The target is a HEAT repeat domain-containing protein from Paenibacillus, possibly a single domain of it: MDLMHLEQALVSGSQDEASAAISEVSRCNNKEVALILIYHLKNTENKILRNEIALALSDIRDPAAVEPIIDLLKNPKTLGSRGSLLYALRPFDYSSHLELLIDFVINGNFEVRHEANYLLQQLDIRIPENLINKIKKSIDDYEDRIDLLLETLSQFENEK

The starting design is a 66-residue minibinder: MTMIEEIQYLVYMAKDPREALKELRRLQEEYKKKPSTEENQEILVELKFGIKPTEDKIEELERAAQ

Here is the predicted structure of the unmutated complex.
């Protein structure tokens, strides 16, 4: 494994070259590899590479990756491409980020809410009452939306 | 339903992840042969990132059965 090759592949811009280099190093438990990957995770504008780097860091299992991945999940630039970032958290201790995961279940798209729910189901911890109440409030809000949709549907179907 | 939504459904909602994995791999081989349009590339990306979670789900179920 050549760290200079990894860095050049990530900088080169070739999708296939970068993907191959990331895949090769994901089998190595090396702190230097993790540092290079974290730097590029934070700085790449390529959503495919970003997801591949996150998955490689997940395979490497260096816990230094957790907060950078969490920071990306909060960044608007990752909207629409968060499923792999959430998946990458699976081998780590993400238990300090309960509210973020709950927010993703409440408001996330299909992939995001399902992966966030999986992460929550793996935790064996007590959920704070304020977060339970947040979930209950969200359920009430969705029930109101369902009632309004049923009313709307009834209005248009009854015109037959 | 879009192809992206169908892939996500296979990854997260399929009752039989072994059948889901077979279908994901079949779709991946099919789309590798298609013209390299932006749409087809996005589908290949979704397939790429869907296969690993599905494999992990199978492994998890096999471990739980032991």
């Amino acid at each position: 494994m050549d760290l200079m090759h990894l860095e050049q592949a990530l900088v080169s811009g070739s999708q296939d070259e970068a993907s191959a280099a990331i895949s090769e190093v994901s089998r190595c438990n090396n702190k230097e590899v993790a540092l290079i990957l974290i730097y590029h995770l934070k700085n790449t504008e390529n959503k495919i590479l970003r997801n591949e780097i996150a998955l490689a860091l997940s395979d490497i299992r260096d816990p230094a990756a957790v907060e950078p991945i969490i920071d990306l999940l909060k960044n608007p630039k990752t909207l629409g491409s968060r499923g792999s970032l959430l998946y990458a958290l699976r081998p780590f201790d993400y238990s300090s980020h309960l509210e973020l995961l709950i927010d993703f279940v409440i408001n996330g798209n299909f992939e995001v809410r399902h992966e966030a729910n999986y992460l929550l189901q793996q935790l064996d911890i007590r959920i704070p009452e304020n977060l339970i109440n947040k979930i209950k409030k969200s359920i009430d809000d969705y029930e109101d939306r369902i009632d309004l949709l049923l009313e709307t549907l009834s209005q248009f179907e009854n015109e037959k | 339903m879009t192809m992206i939504e169908e892939i996500q459904y296979l990854v997260y909602m399929a009752k039989d992840p072994r059948e889901a994995l077979k279908e994901l791999r079949r779709l991946q081989e099919e789309y590798k042969k298609k013209p390299s349009t932006e749409e087809n590339q996005e589908i290949l990306v979704e397939l790429k990132f869907g296969i690993k979670p599905t494999e992990d789900k199978i492994e998890e179920l096999e471990r739980a059965a032991q």

The site lies across several target helices. The binder's first helix sets Q8, Y12 and M13 against the target's F110, with Y12 also reaching E111, H114 and E115. Its third helix runs from the target's I48, past E52 and L55, to Y87 and Y118. All structures and outcomes here are computed rather than measured, so real binding may differ.

Each round edits the current lead, the best design so far, and is compared with it. Edited positions always belong to the binder.

## Round 1: positions 46, 48 and 52

Together, E46->H, K48->Y and K52->A are predicted to weaken binding. The variant has no reliable placement on the target, so only the old contacts offer clues. Binder K48 forms a salt bridge with target E52, and binder K52 lies against target Y87. Losing these may outweigh any relief from removing E46, which sits near the like-charged target E111. The starting design remains the current lead.

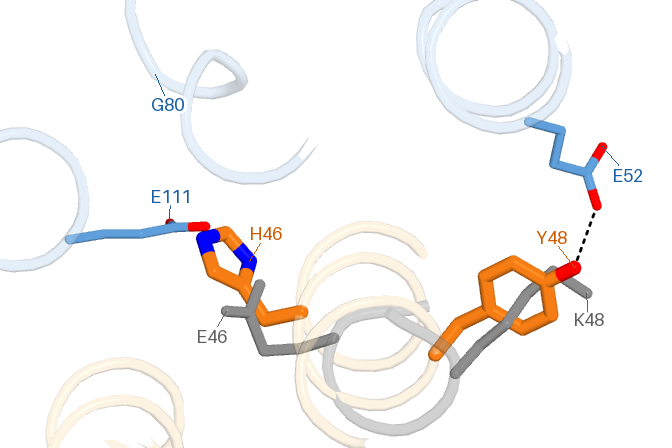
K48->Y and E46->H near target E52, G80 and E111, with old side chains gray, new ones orange and target residues blue. Dashes in these pictures mark polar contacts in a single prediction; only those that persist from model to model count as bonds in the text.

## Round 2: position 53

P53->I is predicted to strengthen binding greatly. Both residues rest against target Y87, but proline lacks a backbone amide hydrogen and tends to distort a helix. Isoleucine probably allows a more regular third helix while offering a hydrophobic surface to the ring.

Contacts shift elsewhere too. Binder Q41 now meets target Q15 and I48, and binder E42 meets K47, while others lapse, including the salt bridge from binder K48 to target E52. This variant becomes the current lead.

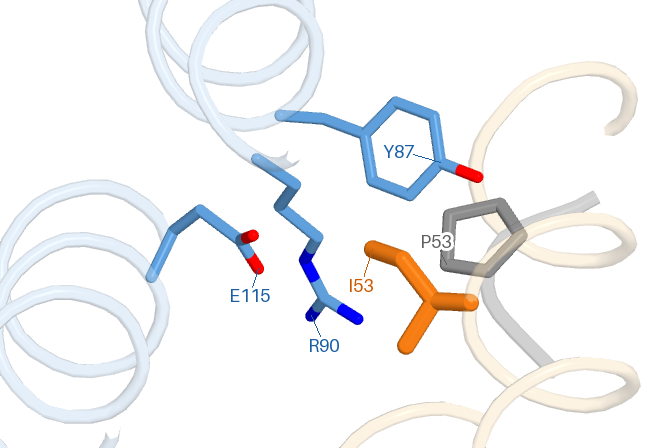
P53->I beside target Y87, R90 and E115.

## Round 3: positions 38, 49 and 53

The combination of E38->D, F49->S and I53->F is predicted to weaken binding sharply. Binder F49 lies against target L55, G83, S84 and E111, whereas serine keeps only L55 and a hydrogen bond to S84. The larger F53 extends beyond target Y87 to R90 and E115, and D38 stays at the margin. An underfilled space at 49 is a plausible cause, though these edits cannot be judged separately. None is kept.

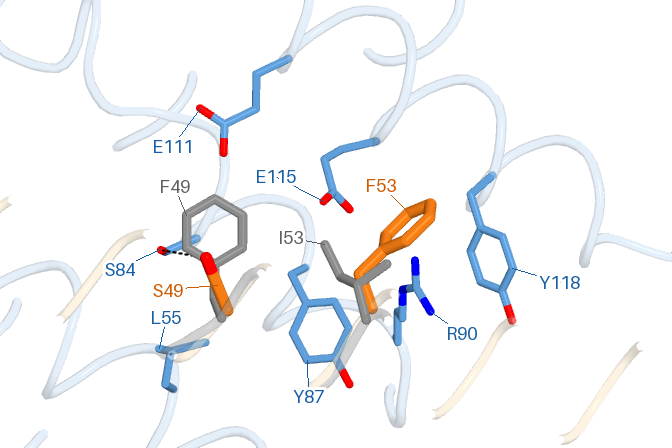
F49->S and I53->F among target L55, S84, Y87, R90, E111 and E115.

## Round 4: positions 38, 42 and 52

With E38->Y, E42->Y and K52->R, predicted binding is essentially unchanged. Both tyrosines lie against target I48, but position 42 gives up its salt bridge with target K47, and binder Q41 loses contact with I48. Arginine at 52 does what lysine does in the current lead, pairing with target D59 and resting on Y87. Gains and losses may cancel, and the edits are not adopted.

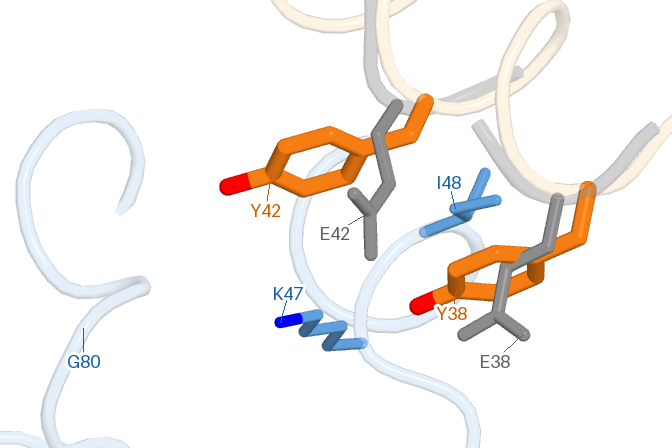
E42->Y and E38->Y near target K47 and I48.

## Round 5: position 49

F49->D is predicted to weaken binding severely, and no dependable bound arrangement emerges. The edit removes the ring lying against target L55, G83 and S84 and would put a negative charge near target E111. Lost packing and charge repulsion probably both contribute. The current lead keeps F49.

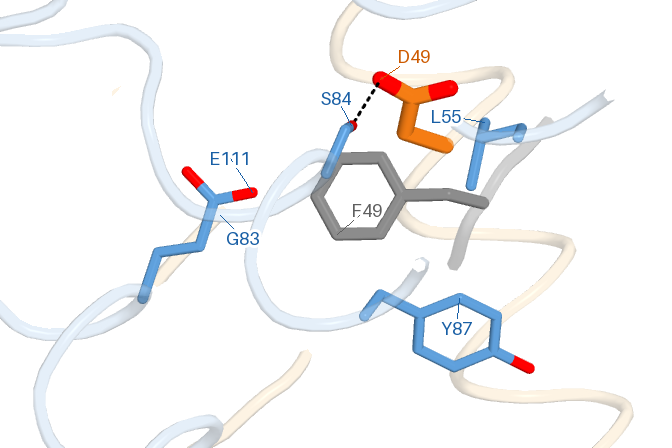
F49->D with target L55, G83, S84, Y87 and E111.

## Round 6: position 49

A predicted strengthening of binding follows from F49->H. Histidine preserves the packing against target L55, G83 and S84, and its ring nitrogens add hydrogen bonds to S84 and E111. This partly polar pocket seems to suit a ring that can both fill space and form hydrogen bonds. Elsewhere, binder Q8 gains a hydrogen bond to target E111, V45 reaches N51, and I53 reaches R90. H49 is carried into the new current lead.

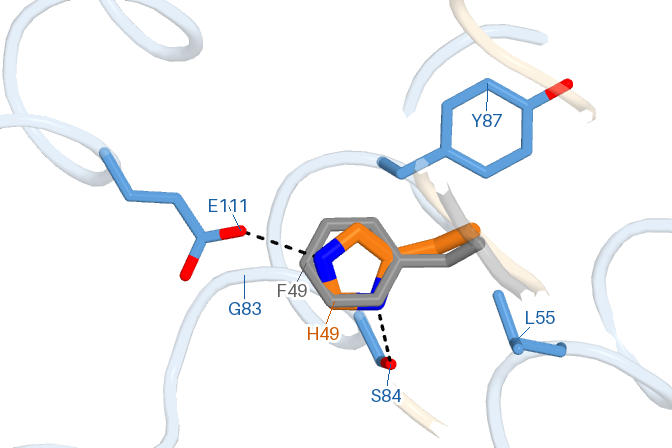
F49->H with target L55, G83, S84, Y87 and E111.

## Round 7: positions 36, 38 and 53

S36->Y, E38->R and I53->P together are predicted to weaken binding greatly, leaving the binder without a convincing position on the target. In the current lead, loop residue S36 has no steady partner and E38 only grazes the target, while I53 lies against target Y87 and R90. Restoring proline to the helix is the likeliest cause, given round 2, although the other edits may contribute. All are discarded.

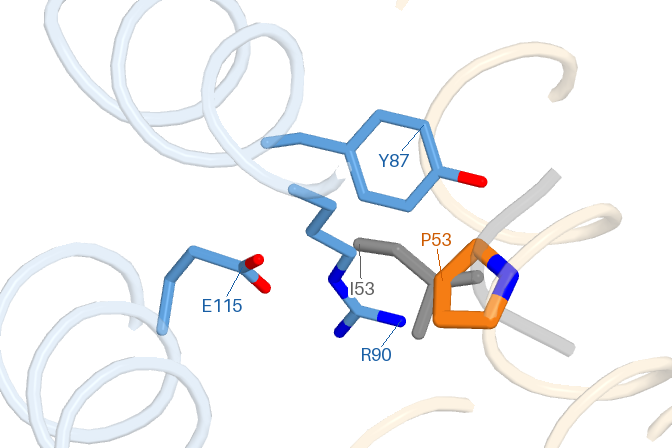
I53->P beside target Y87, R90 and E115.

## Round 8: position 46

On its own, E46->K is predicted to weaken binding sharply. The charge reversal looks attractive, since it replaces repulsion from target E111 with a salt bridge. However, binder Y12 loses its packing against target E115, and I53 loses R90. The new pairing may come at the expense of the surrounding fit, but the contacts do not fully explain so large a drop. The current lead is unchanged.

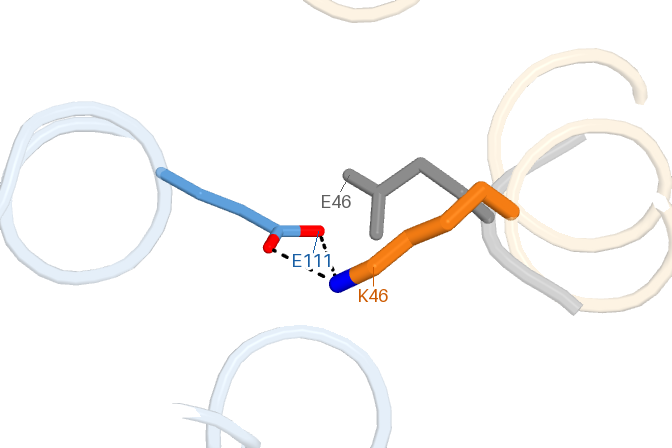
E46->K next to target E111.

## Round 9: position 38

E38->S makes no appreciable difference to predicted binding. Glutamate only brushes target K47 and I48, and serine only brushes I48, so there seems little to lose at this edge. The current lead retains E38.

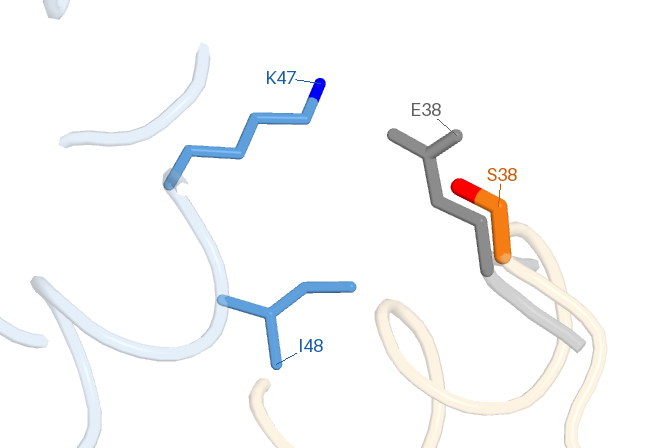
E38->S near target K47 and I48.

## Round 10: positions 19, 46 and 53

Made together, E19->K, E46->K and I53->V are predicted to strengthen binding. Position 19, in the second helix, has no steady target contact before or after. K46 again pairs with target E111, and the smaller V53 keeps Y87 but gives up R90. Binder H49 gains packing against target E111 and a hydrogen bond to E115, and binder Q41 gains one to D16. Meanwhile, binder Q8 loses target E111, and E42 no longer packs against K47.

The lysine that is unfavorable alone in round 8 is thus accommodated in this setting. Valine may let the helix settle differently, or K19 may help through overall charge, but no single edit can take the credit. All three enter the current lead.

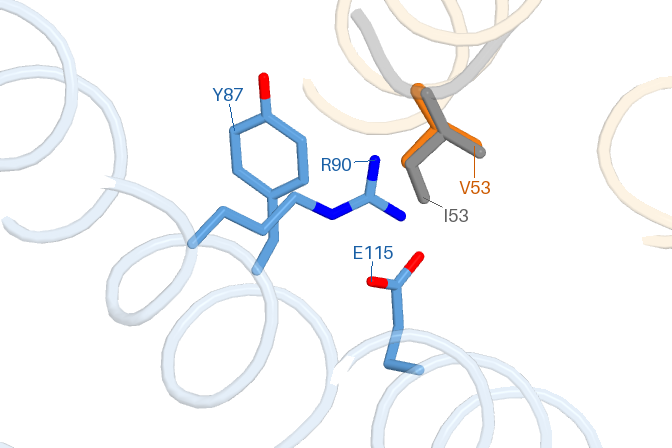
I53->V beside target Y87, R90 and E115.

## Round 11: position 52

K52->L is predicted to weaken binding. Leucine keeps the contacts with target L55 and Y87 but cannot form the salt bridge to D59, and binder H49 loses its packing against target E111. Lysine appears to serve two purposes, with its hydrocarbon stem packing and its charged tip pairing. K52 stays.

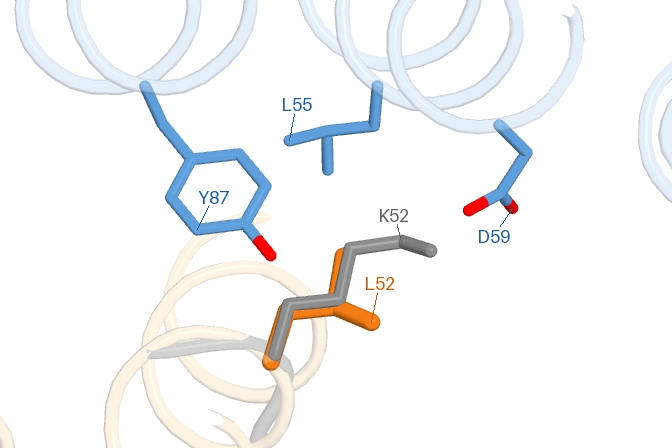
K52->L with target L55, D59 and Y87.

## Round 12: position 49

Predicted binding weakens greatly with H49->D. Histidine's packing and its hydrogen bonds to target S84, E111 and E115 vanish, leaving a carboxylate close to the like-charged E111. Binder V45 also loses target N51, and K48 loses L55. As in round 5, a short acidic side chain seems poorly matched to this acid-lined pocket, and the edit is dropped.

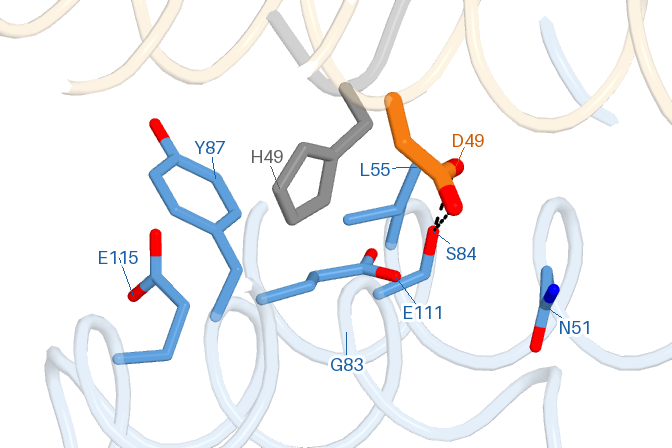
H49->D among target L55, G83, S84, Y87, E111 and E115.

## Round 13: position 38

Tried on the present version of the current lead, E38->S again leaves predicted binding about the same. Either side chain makes only glancing contact with target I48, and the edit is not kept.

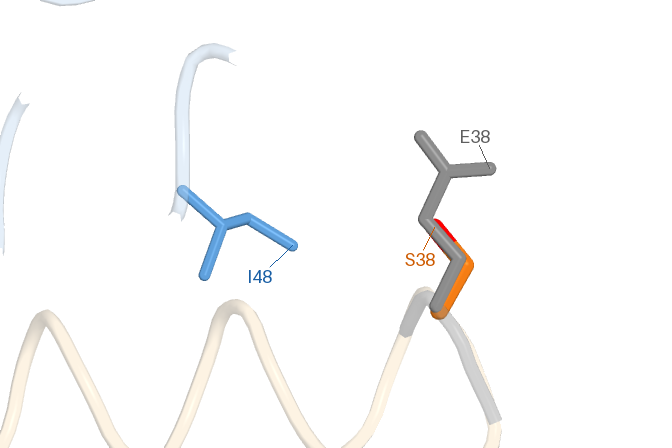
E38->S near target I48.

## Round 14: positions 8, 52 and 60

The set Q8->K, K52->E and E60->I is predicted to weaken binding severely, and the complex cannot be modelled with confidence. In the current lead, Q8 lies against target F110, K52 pairs with D59, and E60 hydrogen bonds to Y118. Glutamate at 52 would be expected to repel D59, and isoleucine at 60 cannot supply that hydrogen bond. Each edit's share is unknown, and none goes forward.

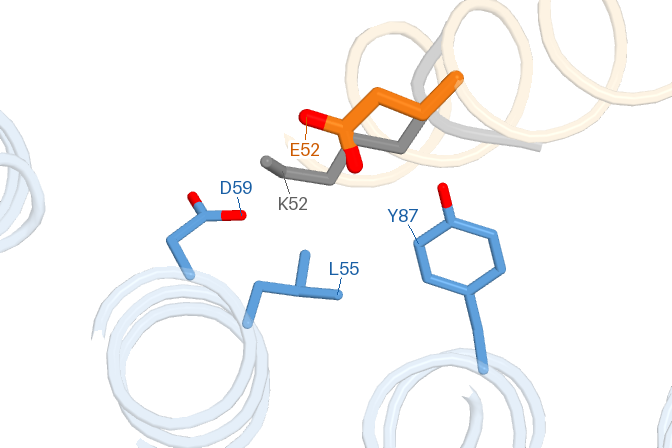
K52->E with target L55, D59 and Y87.

## Round 15: position 42

E42->Q has little effect on predicted binding. Glutamine keeps the packing against target I48 but loses the salt bridge to K47. That pairing therefore seems dispensable, in keeping with round 4. The current lead retains E42.

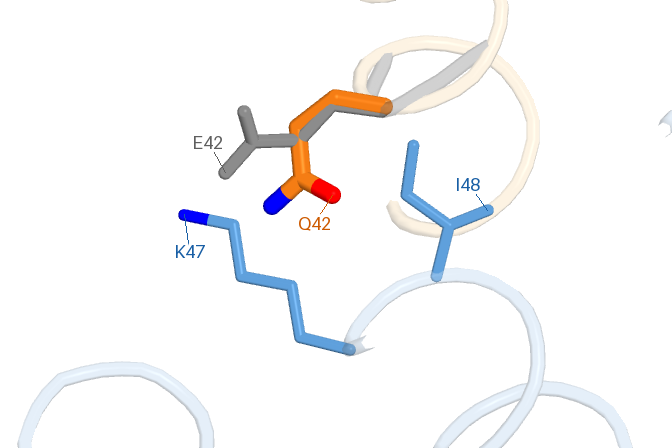
E42->Q near target K47 and I48.

## Round 16: position 38

With E38->G, predicted binding holds about level. Even without a side chain, the position still grazes target I48, which supports the view that it contributes little. The edit is not adopted.

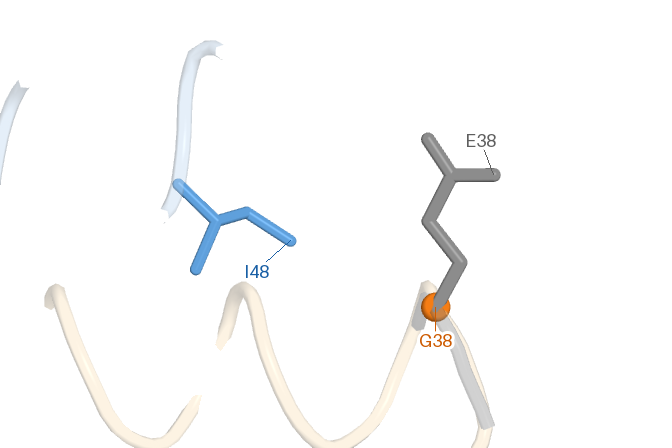
E38->G near target I48.

## The final design

The best design overall comes from round 10: MTMIEEIQYLVYMAKDPRKALKELRRLQEEYKKKPSTEENQEILVKLKHGIKVTEDKIEELERAAQ

It differs from the start by E19->K, E46->K, F49->H and P53->V. It is predicted to bind far more strongly, with a confidently modelled interface.

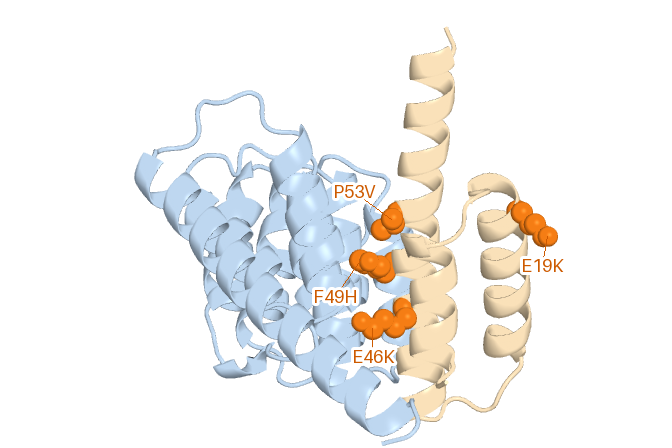
The final complex, with the target pale blue, the binder pale orange and side chains that differ from the start as orange spheres.

## What the target wants

The predictions favor a binder whose third helix carries most of the interface. Position 49 does best with histidine, which packs against target L55 and G83 and hydrogen bonds to S84, E111 and E115. Position 52 favors a long, positive side chain that crosses target L55 and Y87 to reach D59. Position 53 suits a branched hydrophobic residue against target Y87, either isoleucine or, in the final combination, valine.

Supporting contacts, none tested in isolation, include binder Q8, Y12 and M13 around target F110, V45 on I48, K48 with E52, D56 with Y87 and R90, and E60 with Y118. Binder position 38 is permissive, and 42 does not appear to need its charge.

The predictions disfavor aspartate at 49, proline at 53 and loss of the positive charge at 52. Lysine at 46 is favored only in company with the edits at 19 and 53, so a new salt bridge is best judged by what happens to the contacts around it.